A binder for the gamma-butyrobetaine hydroxylase-like N-terminal domain-containing protein from Ignavibacteria faces a mixed chemical problem at this site. The surface consists largely of strands and loops, where hydrophobic side chains lie beside charges of both signs and exposed backbone. Covering one kind of group risks stripping water from another without giving it a partner.

The target sequence is: MLPITIKVKEGKFLFVEWDDKTTNAIKLKNLRHFCPCASCKSDREQYSKSYIPIFNDDQVTLSDIEVIGHYAVKIIWKDGHAAGIYEFGFLKQLSDKNQK

The starting binder is a nanobody: QVQLQESGGGLVQAGGSLRVSCAASGRTSSIAVVAWFRQAPGKEREFLAAMILGRLTYYGDSVRGRFTISRDYAKNSVDLQLDGLRPEDTAVYYCAARNGLLDIDDAERYDYWGQGTQVTVSS

Backbone model:
């Protein structure tokens, strides 16, 4: 399952259309908050699960998204953070978190 | 460090067909998208179609159903078949390539461009 198109919509959502024609919308705040890099994981482990982070605009604005192999993307944020490797299945999980 | 070369342009009568090809050389292993754009005189570059990850296709709305993007494995090229050509399809056709996937229809996000190939459609 591979992404065909990836766009930012309403300045708030990453919209992904997959090759099976399904779509996901992921809140940019969740995409950033749940970055899977070691530093971001460590930061989350220090906080309550009910904690809602406050981000400045550059922390939740995308510069680009690069492919890693055929299984993941690296997300490059406007604030310079680019350490997260997001597997496609994880992106779908983050879309589910939007609904909660 | 990626070079793109278009070929296959020319003069054709309205209703005719052409095939344009984009060959890439250099450090191509990181290229995620190869796309075709065109630019008519006095107009901005217009997105036509993209080949994503060497196998997925995406088309601009204005050319859906008339143009077909494909990969030619023998030539190792990304081709655009132009069918049902009209005088308003007259433009320079450009191949472009990039590593990223965000907004693949936005010309400003492409890092590598060919020189272009002229397509002229006579009435």
């Amino acid at each position: 399952m591979l992404p065909i198109t990836i766009k930012v919509k309403e300045g708030k959502f990453l919209f992904v259309e997959w090759d099976d024609k399904t779509t996901n919308a992921i809140k940019l705040k969740n995409l950033r908050h749940f970055c899977p890099c070691a530093s971001c994981k460590s930061d989350r482990e220090q906080y309550s699960k009910s904690y809602i982070p406050i981000f400045n605009d550059d922390q939740v604005t995308l510069s680009d998204i690069e492919v890693i192999g055929h299984y993941a993307v690296k997300i490059i944020w406007k604030d310079g953070h680019a350490a997260g490797i997001y597997e496609f299945g994880f992106l779908k999980q983050l879309s589910d978190k939007n609904q909660k | 460090q990626v070079q793109l070369q278009e070929s296959g342009g020319g003069l054709v009568q309205a209703g005719g067909s052409l095939r344009v090809s984009c060959a890439a050389s250099g450090r191509t292993s990181s290229i995620a998208v190869v796309a075709w754009f065109r630019q008519a005189p006095g107009k901005e570059r217009e997105f036509l179609a993209a080949m994503i990850l060497g196998r997925l296709t995406y088309y601009g709305d204005s050319v859906r159903g008339r143009f077909t993007i494909s990969r030619d494995y023998a030539k190792n090229s990304v081709d655009l078949q132009l069918d049902g050509l009209r005088p308003e399809d007259t433009a320079v056709y450009y191949c472009a390539a990039r590593n990223g996937l965000l907004d693949i229809d936005d010309a400003e996000r492409y890092d590598y461009w060919g020189q272009g190939t002229q397509v002229t459609v006579s009435s």

Residues are numbered sequentially along each chain, without an antibody numbering scheme. All structures and binding effects here come from computation rather than experiment. Each step modifies the best design so far and is compared with it, and every substitution is in the binder.

## Step 1: Y58K

Y58, in CDR2, rests against target I4 and T5. With lysine there, predicted affinity increases, and the substitution is kept. K58 forms a hydrogen bond to T5, which suggests that a flexible donor suits this threonine better than an aromatic ring does.

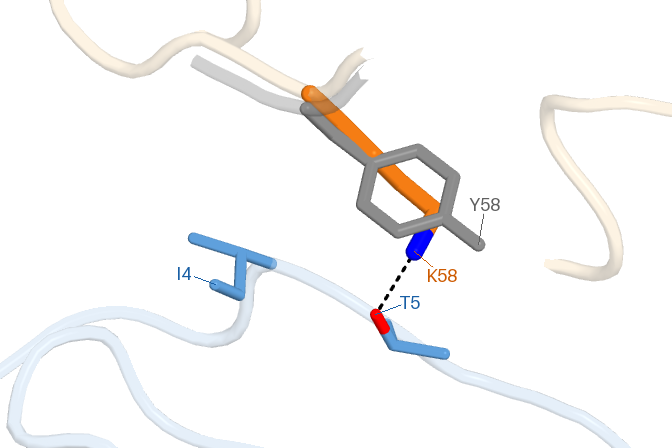
Y58K beside target I4 and T5, with the old side chain gray, the new one orange and target residues blue. Dashes in these pictures mark polar contacts in a single prediction; some don't hold up in repeat predictions, and the text doesn't count them.

## Step 2: G54E

G54, in CDR2, has no lasting contact with the target. Predicted binding is essentially unchanged by glutamate, so glycine stays. E54 also finds no partner, which probably explains the indifference.

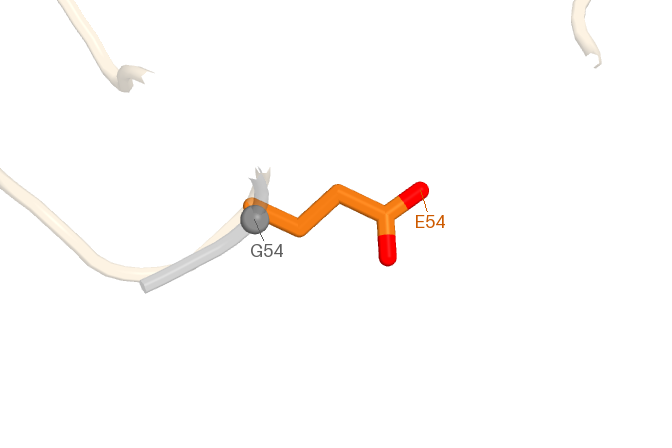
G54E, with no target residue near enough to be drawn.

## Step 3: R55V + G100H

R55 in CDR2 lies against target L2, while G100 in CDR3 grazes target D64, I65 and E66. The pair underperforms badly in silico and is discarded. No reliable binding geometry emerges, so the loss cannot be assigned to either substitution.

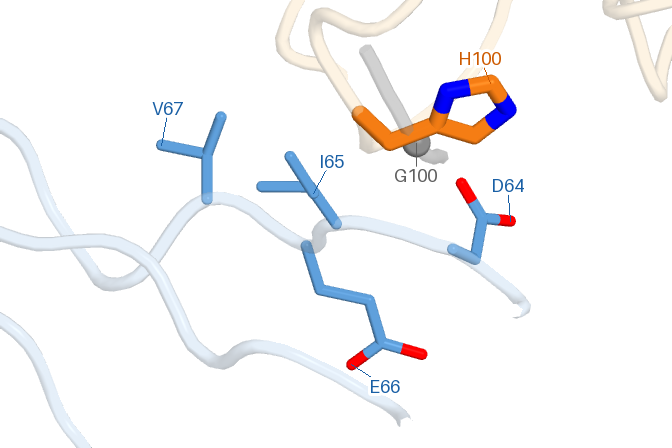
G100H with target D64, I65, E66 and V67.

## Step 4: A32M

A32, in CDR1, does not consistently reach the target. Methionine leaves predicted affinity about where it was and is not adopted. M32 only brushes target V67, apparently too lightly to matter.

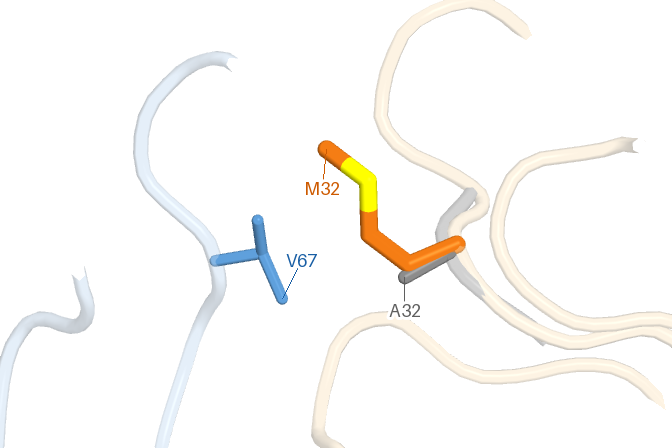
A32M near target V67.

## Step 5: G100D

Aspartate replaces G100, which skims target D64, I65 and E66. Predicted binding is weaker, and glycine is retained. D100 contacts I65 and hydrogen-bonds to its backbone, but brings a negative charge close to D64. Binder R98 loses its salt bridge to D64, and binder L102 its hydrogen bond there. Repulsion plausibly outweighs the gains, which include a salt bridge from binder K58 to target E17.

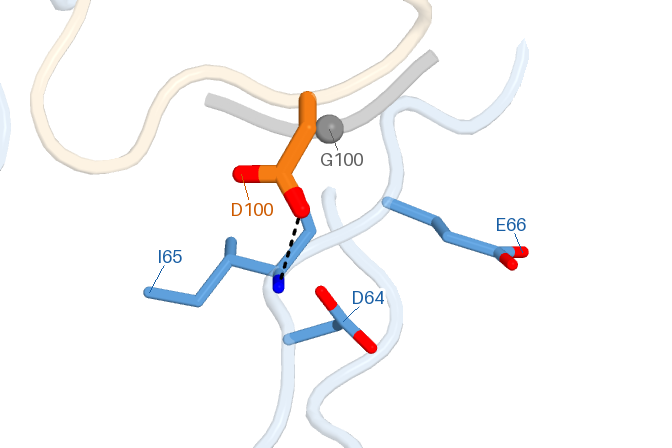
G100D with target D64, I65 and E66.

## Step 6: G54E + T57E + G100Y

Neither G54 nor T57 in CDR2 engages the target steadily, and G100 only skirts target D64 to E66. This combination outperforms the best design so far in silico, and all three substitutions are carried forward.

Y100 lies across target D64, I65, E66 and I76, whereas E57 grazes target I4 and E54 remains unpaired. Elsewhere, binder N99 gains a backbone hydrogen bond with target V67, and binder R109 a salt bridge to D64. A broad, uncharged ring could cover this acidic strand without repulsion, although its contribution is not isolated.

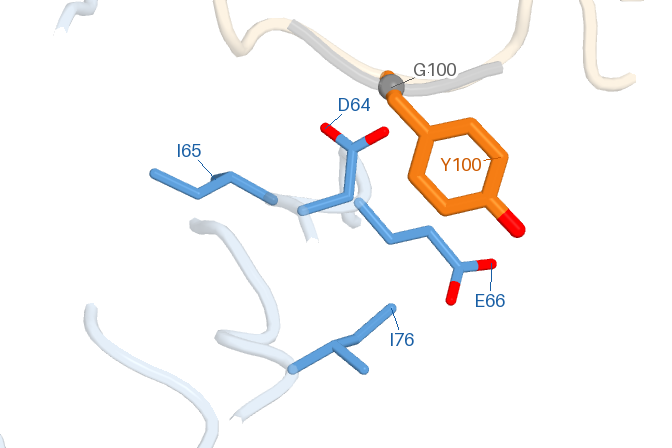
G100Y with target D64, I65, E66 and I76.

## Step 7: A32M + D106E

A32 now touches target V67, while D106 in CDR3 has no regular partner. Predicted affinity increases, and both substitutions are kept.

M32 contacts target V67 and H70, and E106 forms a salt bridge with target K7. Binder L53 also reaches target F88, and binder E54 hydrogen-bonds to H70. The longer side chains seem to close gaps. Since A32M alone made little difference earlier, the gain may reflect D106E, the altered background, or both.

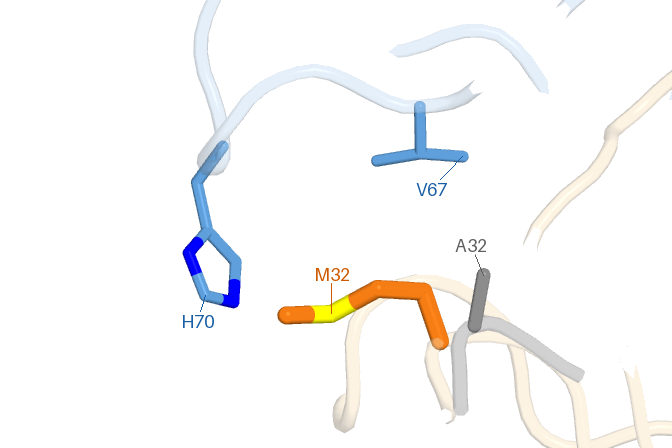
A32M with target V67 and H70.

## Step 8: S30G

S30, in CDR1, makes no persistent target contact. Predicted binding holds roughly level with glycine, and serine remains. G30 is equally uninvolved, consistent with a position outside the interface.

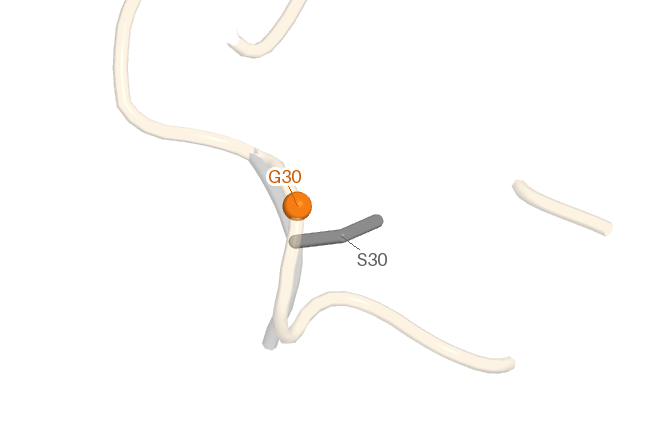
S30G, with no target residue close enough to show.

## Step 9: L56V + K58R + D105R

L56 covers target L2, I4 and D19, K58 touches target I4 and hydrogen-bonds to T5, and D105 pairs with target K7. Predicted affinity decreases sharply, so the set is rejected. The complex cannot be modelled with confidence. Reversing the charge facing K7 is a plausible cause, but shortening L56 or replacing K58 may also contribute.

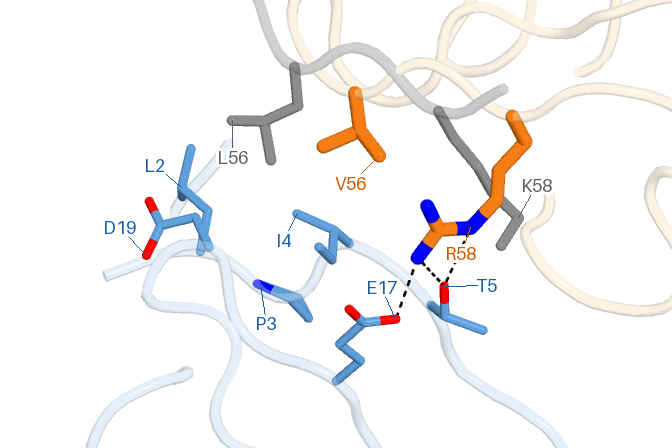
L56V and K58R with target L2, I4, T5, E17 and D19.

## Step 10: K58L + N99I

K58 hydrogen-bonds to target T5 beside I4, and N99 in CDR3 hydrogen-bonds to the backbone of target V67. Predicted binding is much weaker, and neither substitution is kept. L58 still touches I4 but cannot bond to T5, while I99 disengages. Binder M32 also loses target V67 and H70. Hydrophobic side chains appear to be poor replacements for this pair of polar anchors.

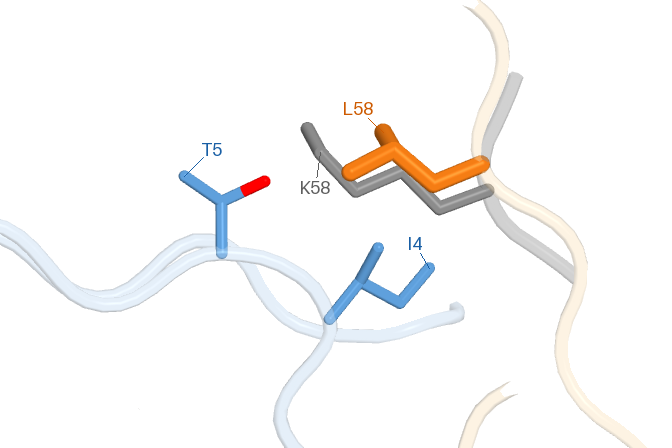
K58L with target I4 and T5.

## Step 11: N99R

N99, with its hydrogen bonds to target V67, is now replaced alone. The arginine variant underperforms in silico and is set aside. R99 gains a salt bridge to target E66, but the V67 bonds disappear, as do the contacts of binder M32 and that of binder L53 with target F88. Together with step 10, this suggests that asparagine helps seat the neighboring loops.

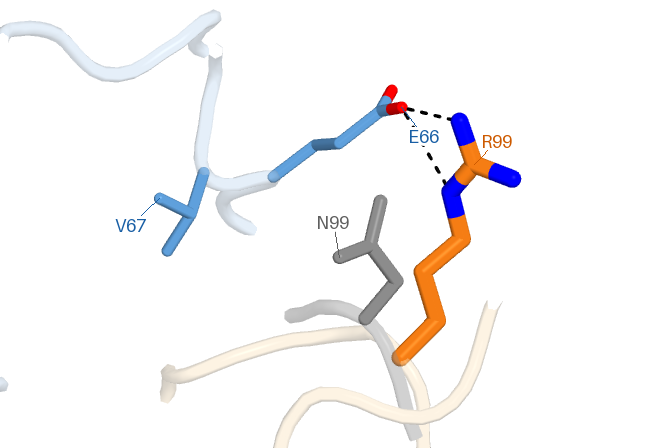
N99R with target E66 and V67.

## Step 12: L102W

L102, in CDR3, nestles against target I6, K7 and D64. Tryptophan brings a large decrease in predicted affinity, and leucine stays. With no dependable structure to inspect, crowding between the target strands by the bulky indole is only an inference.

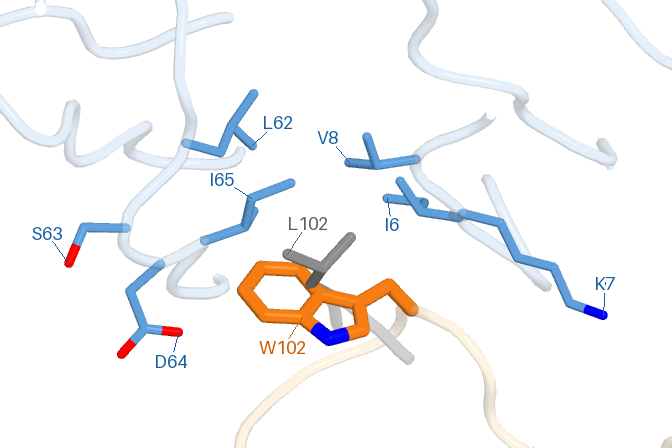
L102W with target I6 to V8 and L62 to I65.

## Step 13: R98L + Y100M + R109K

R98 and R109 both form salt bridges with target D64, R109 also bonds to the target S63 backbone, and Y100 spans target D64 to E66 and I76. Predicted binding is far weaker, and the set is dropped. The binder's placement becomes uncertain, perhaps because so much of its hold around D64 changes at once.

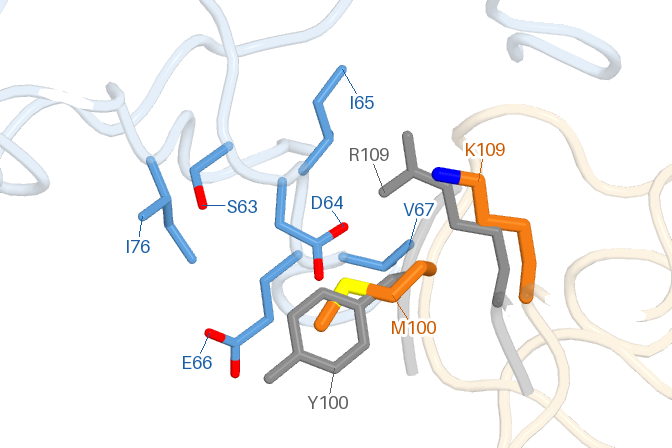
Y100M and R109K with target S63 to V67 and I76.

## Step 14: E57Y + K58Y + R109K

E57 grazes target I4, K58 engages target I4 and T5, and R109 bonds to target S63 and D64. Predicted affinity decreases, leaving the best design so far in place. Y57 has no stable partner, Y58 touches I4 and T5 without the hydrogen bond, and K109 merely brushes S63. The lost polar bonds probably matter, in agreement with step 1.

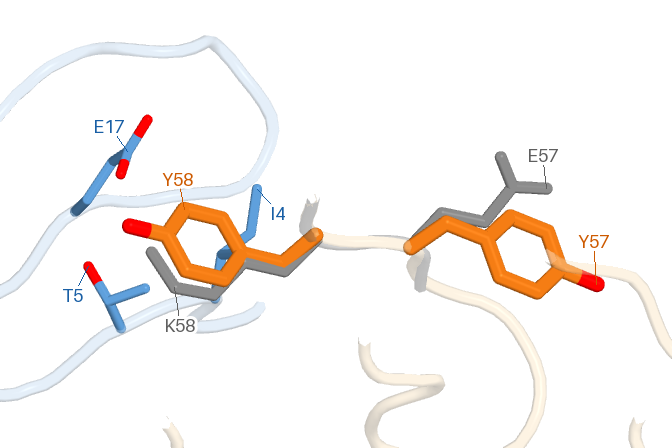
K58Y and E57Y with target I4, T5 and E17.

## Step 15: D103F + I104Y

In CDR3, D103 pairs with target K7 and shares a backbone hydrogen bond with target I6, while I104 lightly touches target I4. The variant underperforms severely in silico and is abandoned. No credible complex results. Removing a partner of K7 and adding aromatic bulk could each disturb the loop.

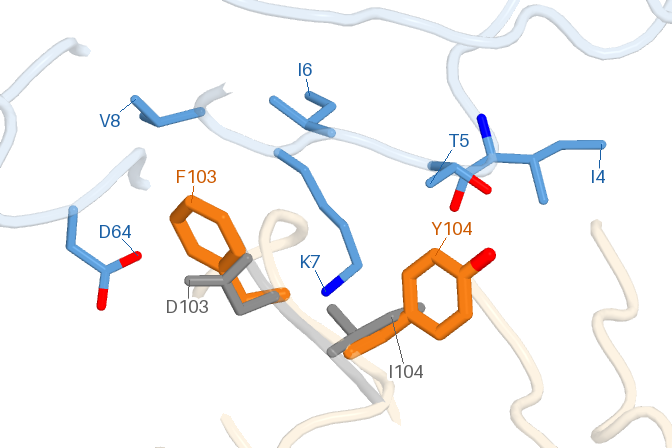
D103F and I104Y, laid onto the earlier design's pose, with target I4 to V8 and D64.

## Step 16: I52D + L101V

I52 in CDR2 rests on target I4, while L101 in CDR3 contacts target I6 and V67 and pairs with the I65 backbone. Predicted binding is much weaker, so both original residues stay. V101 keeps the backbone bond and touches I65 and V67, but no longer reaches I6. D52 loses I4, and binder L53 loses target L2 and V67. A charge and a shorter side chain together seem to erode the hydrophobic contact.

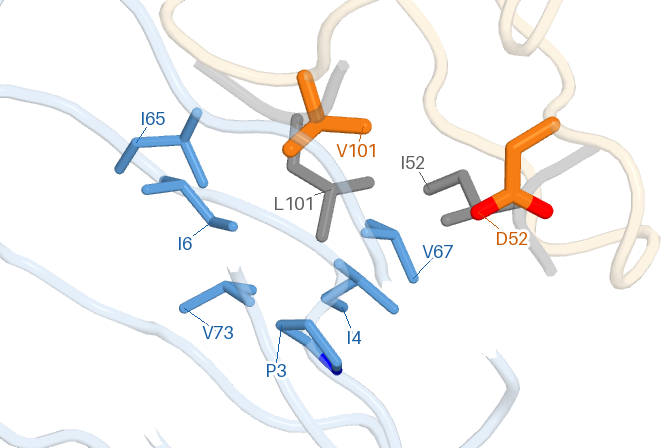
L101V and I52D with target I4, I6, I65, V67 and V73.

## Step 17: I52D + K58Y + R98T

I52 and K58 both touch target I4, K58 also bonds to target T5, and R98 pairs with target D64. Predicted affinity decreases steeply, and the substitutions are rejected. The modelled arrangement is unreliable, and because each change removes a different interaction, none can be singled out.

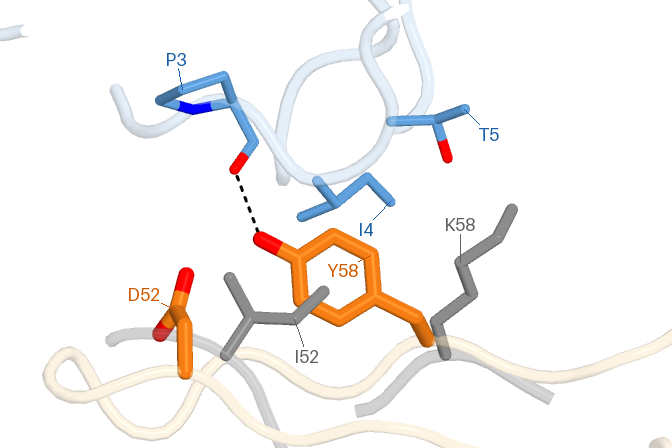
K58Y and I52D with target P3, I4 and T5.

## Step 18: L56F + L102V

L56 lies against target L2, I4 and D19, and L102 against target I6, K7 and D64. This pair is also discarded, as predicted binding is far weaker. No trustworthy pose is available to explain why. Alongside step 12, the result hints that position 102 needs leucine's particular shape, though L56F could be responsible.

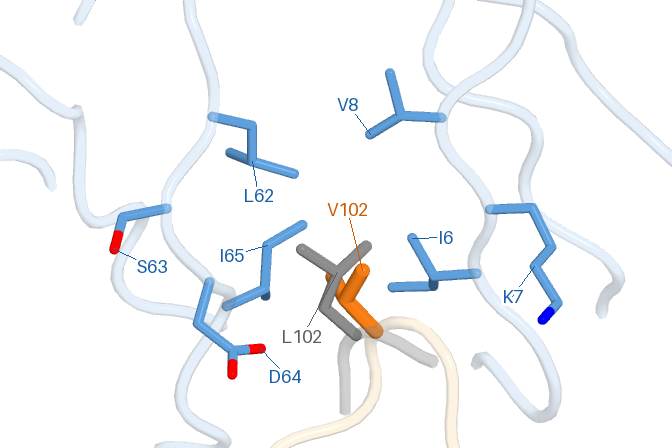
L102V with target I6 to V8 and L62 to I65.

## What the target asks of a binder

The best design overall comes from step 7 and carries A32M + G54E + T57E + Y58K + G100Y + D106E. It far outperforms the starting nanobody in silico, and its interface is modelled with confidence.

Its sequence is: QVQLQESGGGLVQAGGSLRVSCAASGRTSSIMVVAWFRQAPGKEREFLAAMILERLEKYGDSVRGRFTISRDYAKNSVDLQLDGLRPEDTAVYYCAARNYLLDIDEAERYDYWGQGTQVTVSS

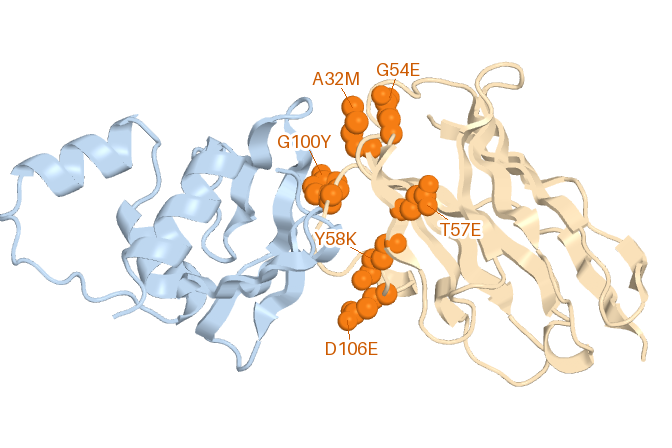
The whole final complex, with the target pale blue, the binder pale orange and side chains that differ from the start as orange spheres.

The predictions favor a CDR3 that hydrogen-bonds to the backbone of both target strands, with N99, L101 and D103 meeting target V67, I65 and I6, respectively. They favor aliphatic side chains at binder 52, 53, 56, 101 and 102 against target L2, I4, I6 and V67, with M32 extending the contact to target H70. Around this core, the preferred design has acids at 103, 105 and 106 facing target K7, arginines at 98 and 109 facing target D64, lysine at 58 for target T5, and tyrosine at 100 over the acidic strand.

The clearest things to avoid, each predicted to weaken binding on its own, are aspartate at 100, arginine at 99 and tryptophan at 102. Combined substitutions also argue, less specifically, against placing a charge at 52, resizing the contacting leucines, or removing the partners of target K7 and D64.